Interviewer: What surface of the target does the binder cover?

Designer: A patch of helices and neighboring loops on a DUF433 domain-containing protein from Halobacteria. The structures are models, and every effect on binding is a computed estimate that no experiment has tested.

Interviewer: The target sequence is: MTIVADEDILGGEPRVEGTRIGVRHIAGKVVSGGQTPAYVADQYDISLASVYEALSYYYANLEEMKGFERENAEAFERVHDDGLQPKEPVS

The starting nanobody is: QVQLQESGGGLVQAGGSLRLSCAASGSIFSINGMGWYRQAPGKQRELVAHSNSSGSTEYADSVKGRFTISRDNAKNTVYLQMNSLKPEDTAVYYCNAEDYISYSGLILYWGQGTQVTVSS

Computed backbone of the complex, before any changes:
């Protein structure tokens, strides 16, 4: 399995093994961001298989993933209102 | 912390051209990708064009053939050449950058946006 979670990496968010690229990042680009899986694989220098495994994890764990998205969106709103540039909650 | 500064927006007649620029500055670790998104009133933010560090690009179907994204990696700057502009291209255009930071992983930064208005 190439999707792993480790409390010391990305705060325990699921990620592609061997990278610091989270399932949330990949899903944000493909599901919400309008980018193709192949383009995302090329950008992050990971296999297309890893991109699809991340997407599979995302859809299999929607409630977990929505929880991470909500936390990130709340941080984005706070920082954006203050003029800081927060992490994008979906992309 | 990375700061993005967009420039080049404005008012233009249909059929005209604009060139947007966006420079990333600050505590940059490794810019992995840069791109442009836009949001028209009452609509969701949508991809316009994206360029990764390998030089590969992706465009929304609605802008293919009219818009060209390019990057100057040495300056951490992305450009969007917008030709044959249409009223439908009217939106706030946001620059996006992706920076890899070892403790935080991949971080996405957004600019404040630049208005592009295309009049009939």
């Amino acid at each position: 399995m190439t999707i792993v979670a480790d409390e010391d990496i990305l705060g325990g968010e699921p990620r592609v093994e061997g990278t610091r690229i989270g399932v949330r990042h990949i899903a944000g680009k493909v599901v919400s961001g309008g980018q193709t899986p192949a383009y995302v694989a090329d950008q992050y220098d990971i296999s297309l298989a890893s991109v699809y495994e991340a997407l599979s994890y995302y859809y299999a764990n929607l409630e977990e993933m929505k929880g991470f998205e909500r936390e990130n969106a709340e941080a984005f709103e706070r920082v954006h209102d203050d003029g800081l540039q927060p992490k994008e909650p979906v992309s | 912390q990375v700061q993005l500064q967009e420039s080049g927006g404005g008012l233009v007649q249909a059929g005209g051209s604009l060139r947007l620029s966006c420079a990333a500055s600050g505590s940059i670790f490794s810019i992995n990708g840069m791109g442009w998104y836009r949001q028209a009133p009452g609509k969701q933010r949508e991809l316009v064009a994206h360029s990764n560090s390998s030089g590969s690009t992706e465009y929304a179907d609605s802008v293919k053939g009219r818009f060209t994204i390019s990057r100057d990696n040495a300056k951490n700057t992305v450009y969007l050449q917008m030709n044959s502009l249409k009223p439908e291209d009217t939106a706030v255009y946001y620059c996006n950058a992706e920076d890899y930071i070892s403790y935080s992983g991949l971080i996405l930064y957004w600019g404040q946006g630049t208005q592009v208005t295309v009049s009939s």

Numbering runs sequentially along each chain. What does S51G/S54L/Y103R do to the nanobody?

Designer: In CDR2, the Ser51 backbone hydrogen-bonds to target Tyr39, and Ser54 to target Asp42. In CDR3, the Tyr103 backbone bonds to target Arg20. Predicted affinity is lower, so the starting design remains the template. No reliable pose emerges to explain why.

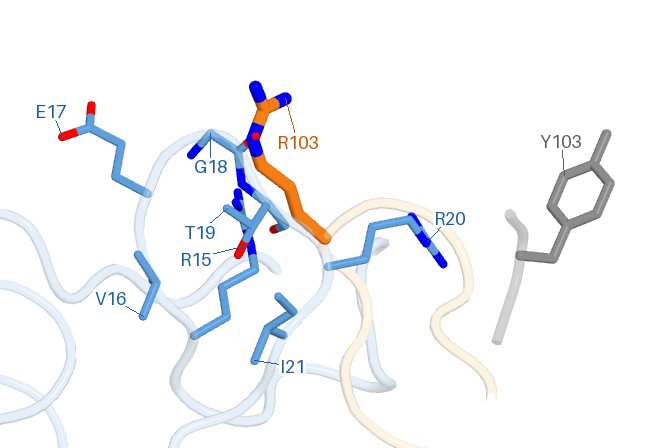
Y103R overlaid on the earlier pose, with the old side chain gray, the new orange, and target residues including Glu17 and Arg20 blue. Throughout, dashed lines are the polar contacts of just the one model drawn; a bond that most other predictions lack is treated as absent in the text.

Interviewer: What about G33H/S102Y?

Designer: Gly33 in CDR1 grazes target Gln43, and Ser102 in CDR3 grazes target Arg20. The pair is predicted to be damaging. Its placement is uncertain, though the larger side chains may lack room.

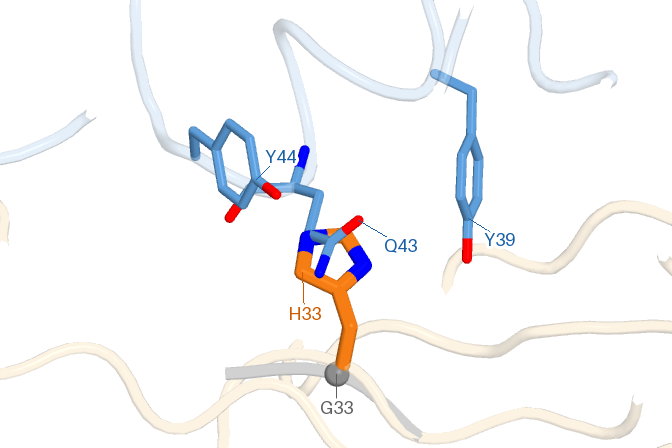
G33H overlaid on the earlier pose, with target Tyr39, Gln43 and Tyr44.

Interviewer: And E58I/L108E?

Designer: Glu58 in CDR2 lies against target Gln35, Thr36 and Tyr39, hydrogen-bonding to Thr36. Leu108 in CDR3 touches target Glu88. Predicted binding is stronger, and this mutant becomes the template. Ile58 rests on target Tyr39, while Glu108 forms a salt bridge with target Lys29. Framework Gly111 gains a backbone bond to target His80, and framework Tyr37 loses its bond to target Gln35. The new charge pair may help, but neither substitution appears alone.

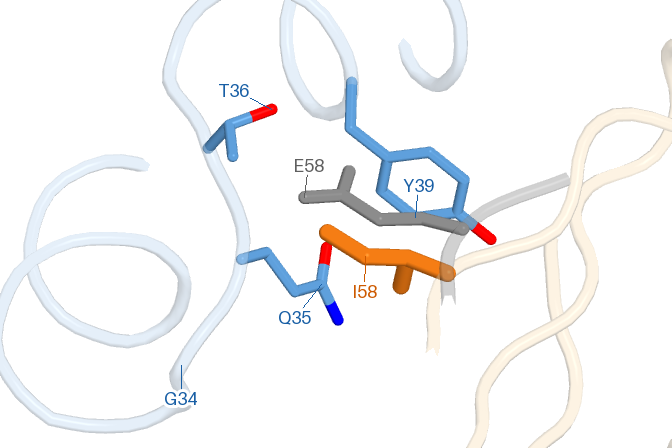
E58I with target Gln35, Thr36 and Tyr39.

Interviewer: How does N32D/I58L compare?

Designer: Asn32 in CDR1 now only brushes target Gln43 and Tyr44, and Ile58 contacts target Tyr39. The mutant has lower predicted affinity. Leu58 also reaches target Gln35, but binder Glu98 and Leu106 lose packing against target Tyr44 and Ile21, respectively, which may outweigh that gain.

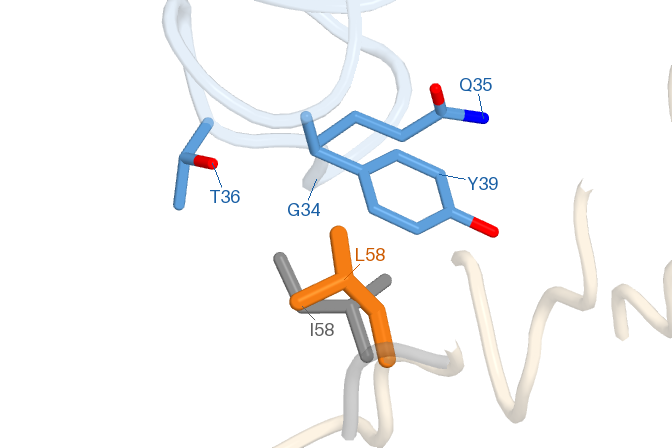
I58L with target Gln35 and Tyr39.

Interviewer: What happens with S54K/S56P/L106R?

Designer: Ser54 and Ser56 in CDR2 bond to target Asp42, and Ser56 touches target Tyr39. Leu106 in CDR3 nestles against target Ile21, His25 and Tyr44. Predicted binding is far weaker, with no dependable pose. Removing both hydroxyls, constraining the backbone or putting charge on a largely nonpolar patch could each contribute.

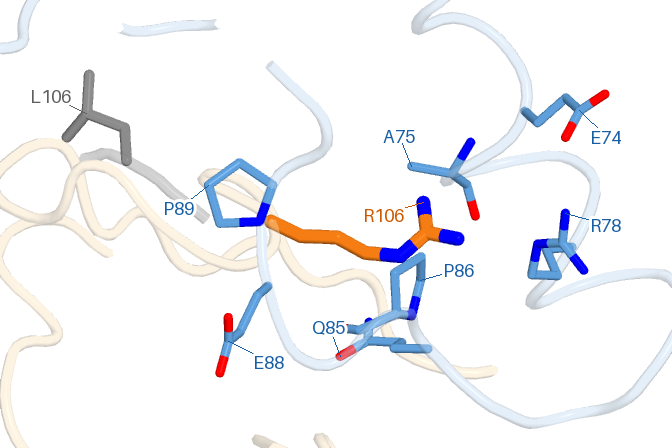
L106R overlaid on the earlier pose, with target Glu74, Arg78 and Glu88.

Interviewer: And N52S/L106I?

Designer: Asn52 in CDR2 contacts target Tyr39 and Gln43 and bonds to Asp42, while Leu106 covers the target's Ile21 patch. These are predicted to be tolerated, with essentially no change, so the template stays. Ser52 keeps a backbone bond to target Tyr39 but loses the Asp42 bond. Ile106 retains leucine's partners, suggesting that another hydrophobic shape fits.

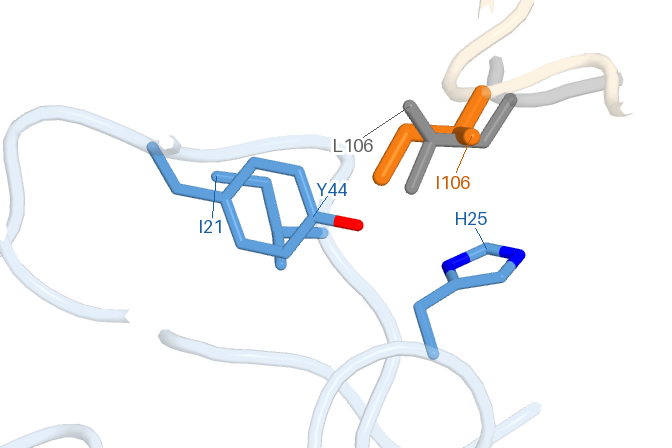
L106I with target Ile21, His25 and Tyr44.

Interviewer: What does T57V/E98I do?

Designer: Thr57 in CDR2 skims target Tyr39. Glu98 in CDR3 makes a salt bridge to target Lys29 and hydrogen bonds to target Gln43 and Tyr44. Predicted affinity is much lower. No trustworthy pose results, but isoleucine cannot make those polar interactions, a likely cost.

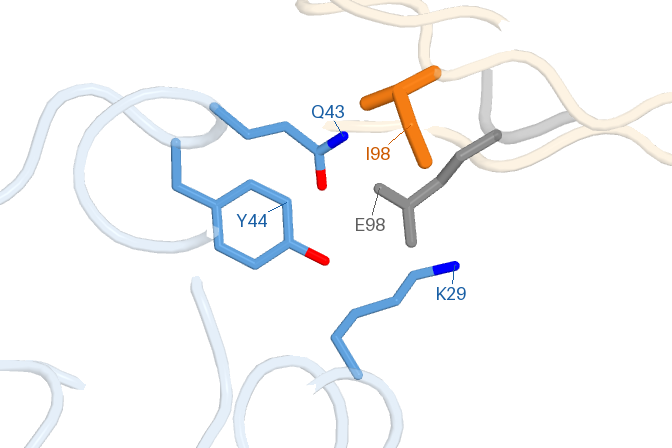
E98I with target Lys29, Gln43 and Tyr44.

Interviewer: How about I58N/I101S/S104Y?

Designer: Ile58 leans on target Tyr39. In CDR3, Ile101 has no lasting contact, and Ser104 brushes target Leu10 and Arg20. This mutant shows weaker predicted binding. Asn58 adds a bond to the target Thr36 backbone, while Ser101 and Tyr104 find no steady partner. The binder shifts, and its framework Arg45 and Tyr94 lose their packing on the target's Phe76 and His80 patch, possibly explaining the decline.

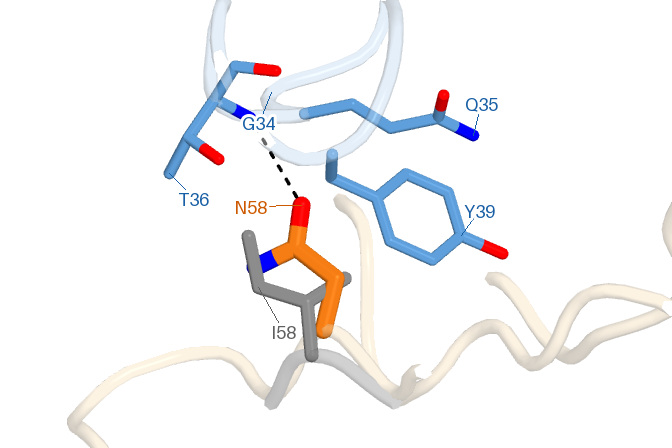
I58N with target Thr36 and Tyr39, the old binder overlaid on the new pose.

Interviewer: And L106K/I107W?

Designer: Leu106 sits on target Ile21, His25 and Tyr44, while its neighbor Ile107 has no consistent partner. The combination is predicted to be damaging. In a shifted pose, Lys106 moves to target Phe76 and Trp107 takes over target His25. The same framework packing disappears. Lysine may be a poor match for leucine's site.

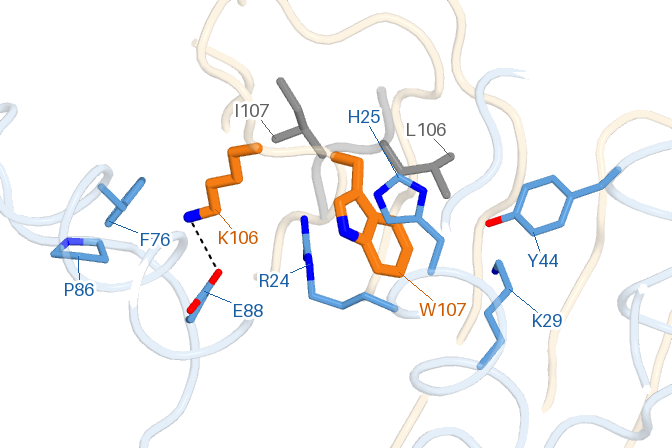
L106K/I107W with target His25, Tyr44 and Phe76, the old binder overlaid on the new pose.

Interviewer: What about L106N/I107V, starting from those same contacts?

Designer: Predicted affinity is lower. Asn106 keeps only target His25, and Val107 remains unengaged. Losing hydrophobic contact with target Ile21 and Tyr44 is a plausible cause.

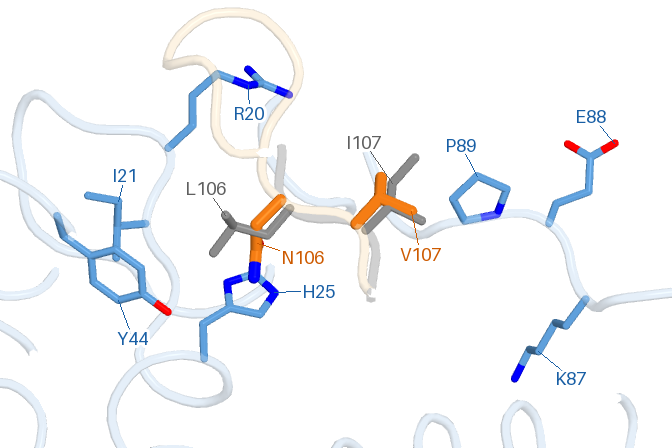
L106N/I107V with target Ile21, His25 and Tyr44.

Interviewer: How does Y103F/Y109H fare?

Designer: Tyr103 bonds through its backbone to target Arg20, and Tyr109 in CDR3 has no stable contact. Predicted binding weakens. Phe103 keeps the bond and His109 stays unengaged, so the contacts do not explain it.

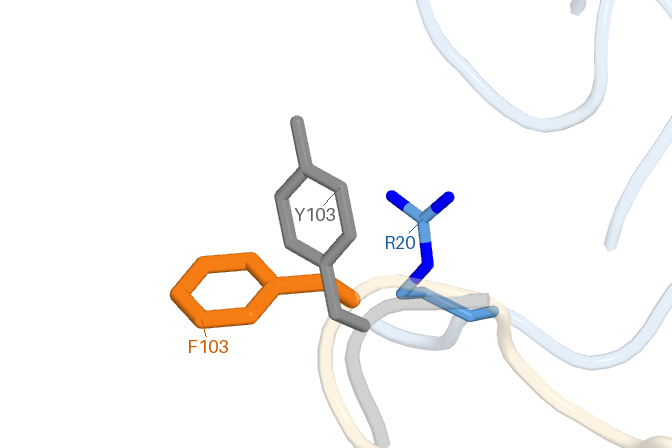
Y103F with target Arg20.

Interviewer: And T57A/I58Y/Y109S?

Designer: Thr57 grazes target Tyr39, Ile58 rests against it, and Tyr109 lacks a steady partner. Together the substitutions are predicted to be damaging. Yet Tyr58 contacts target Gly34, Gln35 and Tyr39 and bonds to the Gly34 backbone, while contacts at the other two positions are unchanged. The cause is unclear.

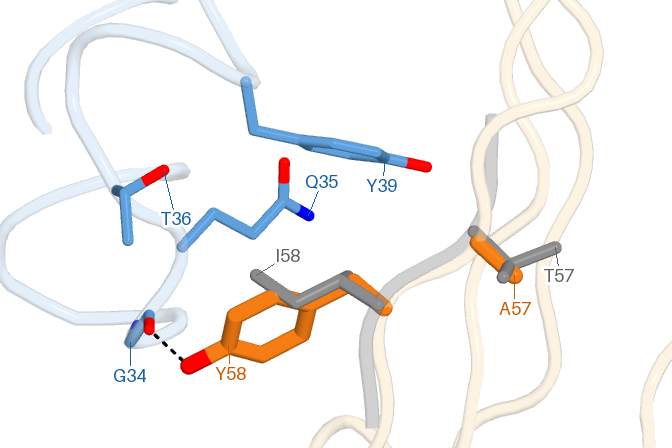
T57A/I58Y with target Gly34, Gln35 and Tyr39.

Interviewer: What comes of I58P/E98D?

Designer: Ile58 meets target Tyr39, and Glu98 links target Lys29, Gln43 and Tyr44. Predicted affinity is lower. Asp98 preserves the polar links but loses packing against target Tyr44. Pro58 still touches target Tyr39, though binder His50 loses its backbone bond there, and Ser56 its bond to target Asp42. The shorter acid may fit less closely, or proline may distort CDR2.

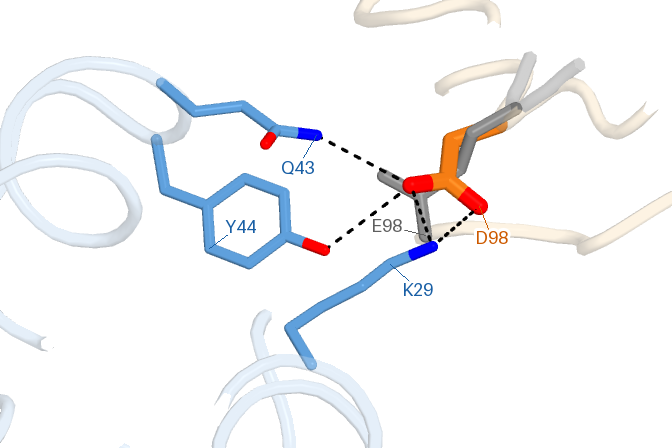
E98D with target Lys29, Gln43 and Tyr44.

Interviewer: What about N52T/I58R?

Designer: Both original residues contact target Tyr39, and Asn52 also engages target Asp42 and Gln43. This pair is predicted to be severely damaging. The mutant cannot be placed reliably, so crowding by branched threonine or long, charged arginine is only a guess.

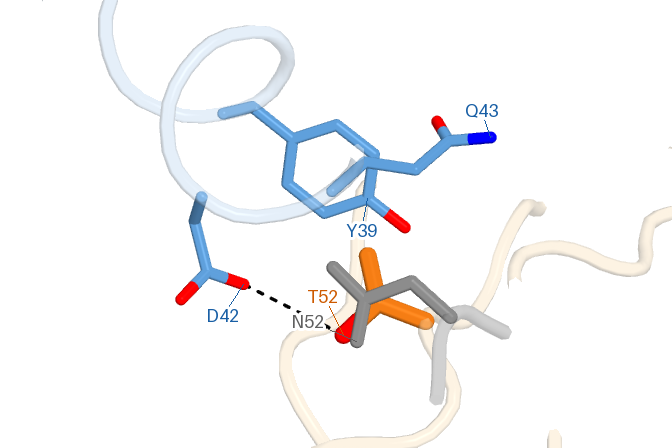
N52T with target Tyr39, Asp42 and Gln43.

Interviewer: And E98Q/S102Y/I107K?

Designer: Glu98 pairs with target Lys29, the Ser102 backbone now bonds to target Arg20, and Ile107 has no regular partner. Predicted binding is much weaker, and the pose is unresolved. Glutamine can hydrogen-bond but lacks the charge, which suggests the salt bridge matters, although the other substitutions could share the blame.

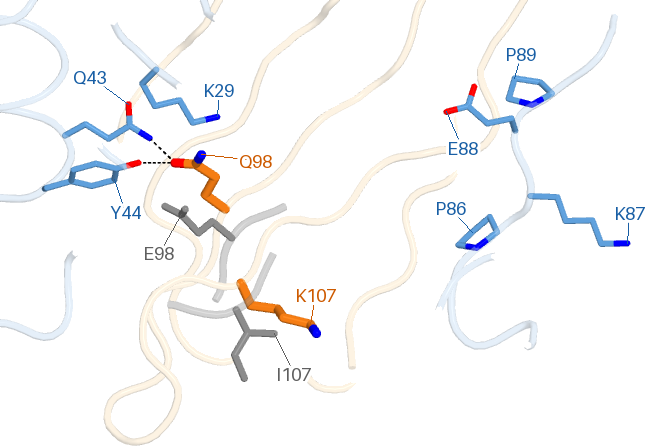
E98Q/I107K with target Lys29, Gln43, Tyr44 and Lys87.

Interviewer: How does I58G/Y103D/L106Y fare?

Designer: Ile58 touches target Tyr39, the Tyr103 backbone bonds to target Arg20, and Leu106 covers target Ile21, His25 and Tyr44. The set is predicted to be advantageous and becomes the template. Tyr106 keeps leucine's partners and adds hydrogen bonds to target Lys29 and Tyr44, while Gly58 and Asp103 make only glancing contact. The binder shifts, bringing its Leu47 onto target Gly33 and Gln35 and its His50 onto target Lys29. Its Ser51 loses the bond to target Tyr39, and Ser54 and Ser56 release target Asp42. Tyrosine's ring and hydroxyl plausibly suit a nonpolar patch with a polar rim, but its contribution is not isolated.

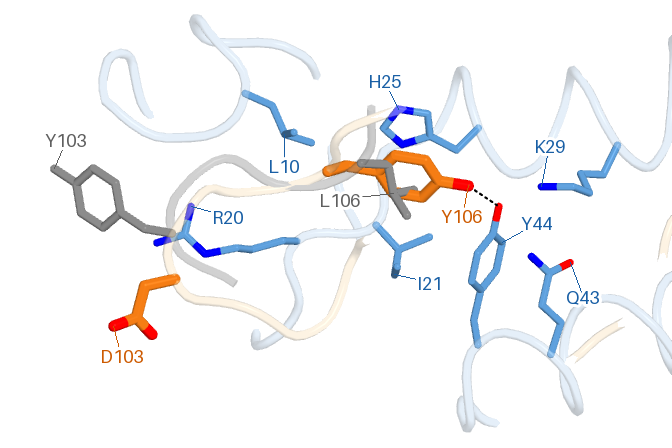
Y103D/L106Y with target Arg20, Ile21, His25, Lys29 and Tyr44.

Interviewer: Which design is best overall?

Designer: That one, carrying E58G/Y103D/L106Y/L108E relative to the start. Its predicted affinity is far higher than the starting design's, with moderate confidence in the modeled interface.

Its sequence is: QVQLQESGGGLVQAGGSLRLSCAASGSIFSINGMGWYRQAPGKQRELVAHSNSSGSTGYADSVKGRFTISRDNAKNTVYLQMNSLKPEDTAVYYCNAEDYISDSGYIEYWGQGTQVTVSS

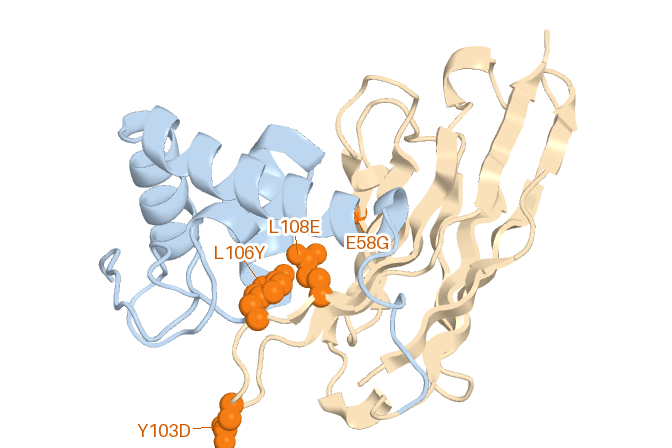
The final complex, with the target pale blue, the binder pale orange, and side chains that differ from the start as orange spheres.

Interviewer: What does this target want from a binder?

Designer: The predictions favor glutamate at binder position 98, facing target Lys29 and Gln43, and a hydrophobic or aromatic side chain at 106, against target Ile21, His25 and Tyr44. Binder Tyr100 shares that patch in the final model. Binder His50 and Asn52 supply hydrogen bonds around target Tyr39, Asp42 and Gln43, while framework Arg45, Tyr94 and Trp110 cover the target's Phe76 and His80 region. Glutamate at binder position 108 accompanies a gain, and position 58 shows no simple preference.

They disfavor mutants that remove the charge at binder position 98, put a basic or small polar residue at 106, or introduce proline into CDR2. Because every mutant combines substitutions, these preferences remain inferences.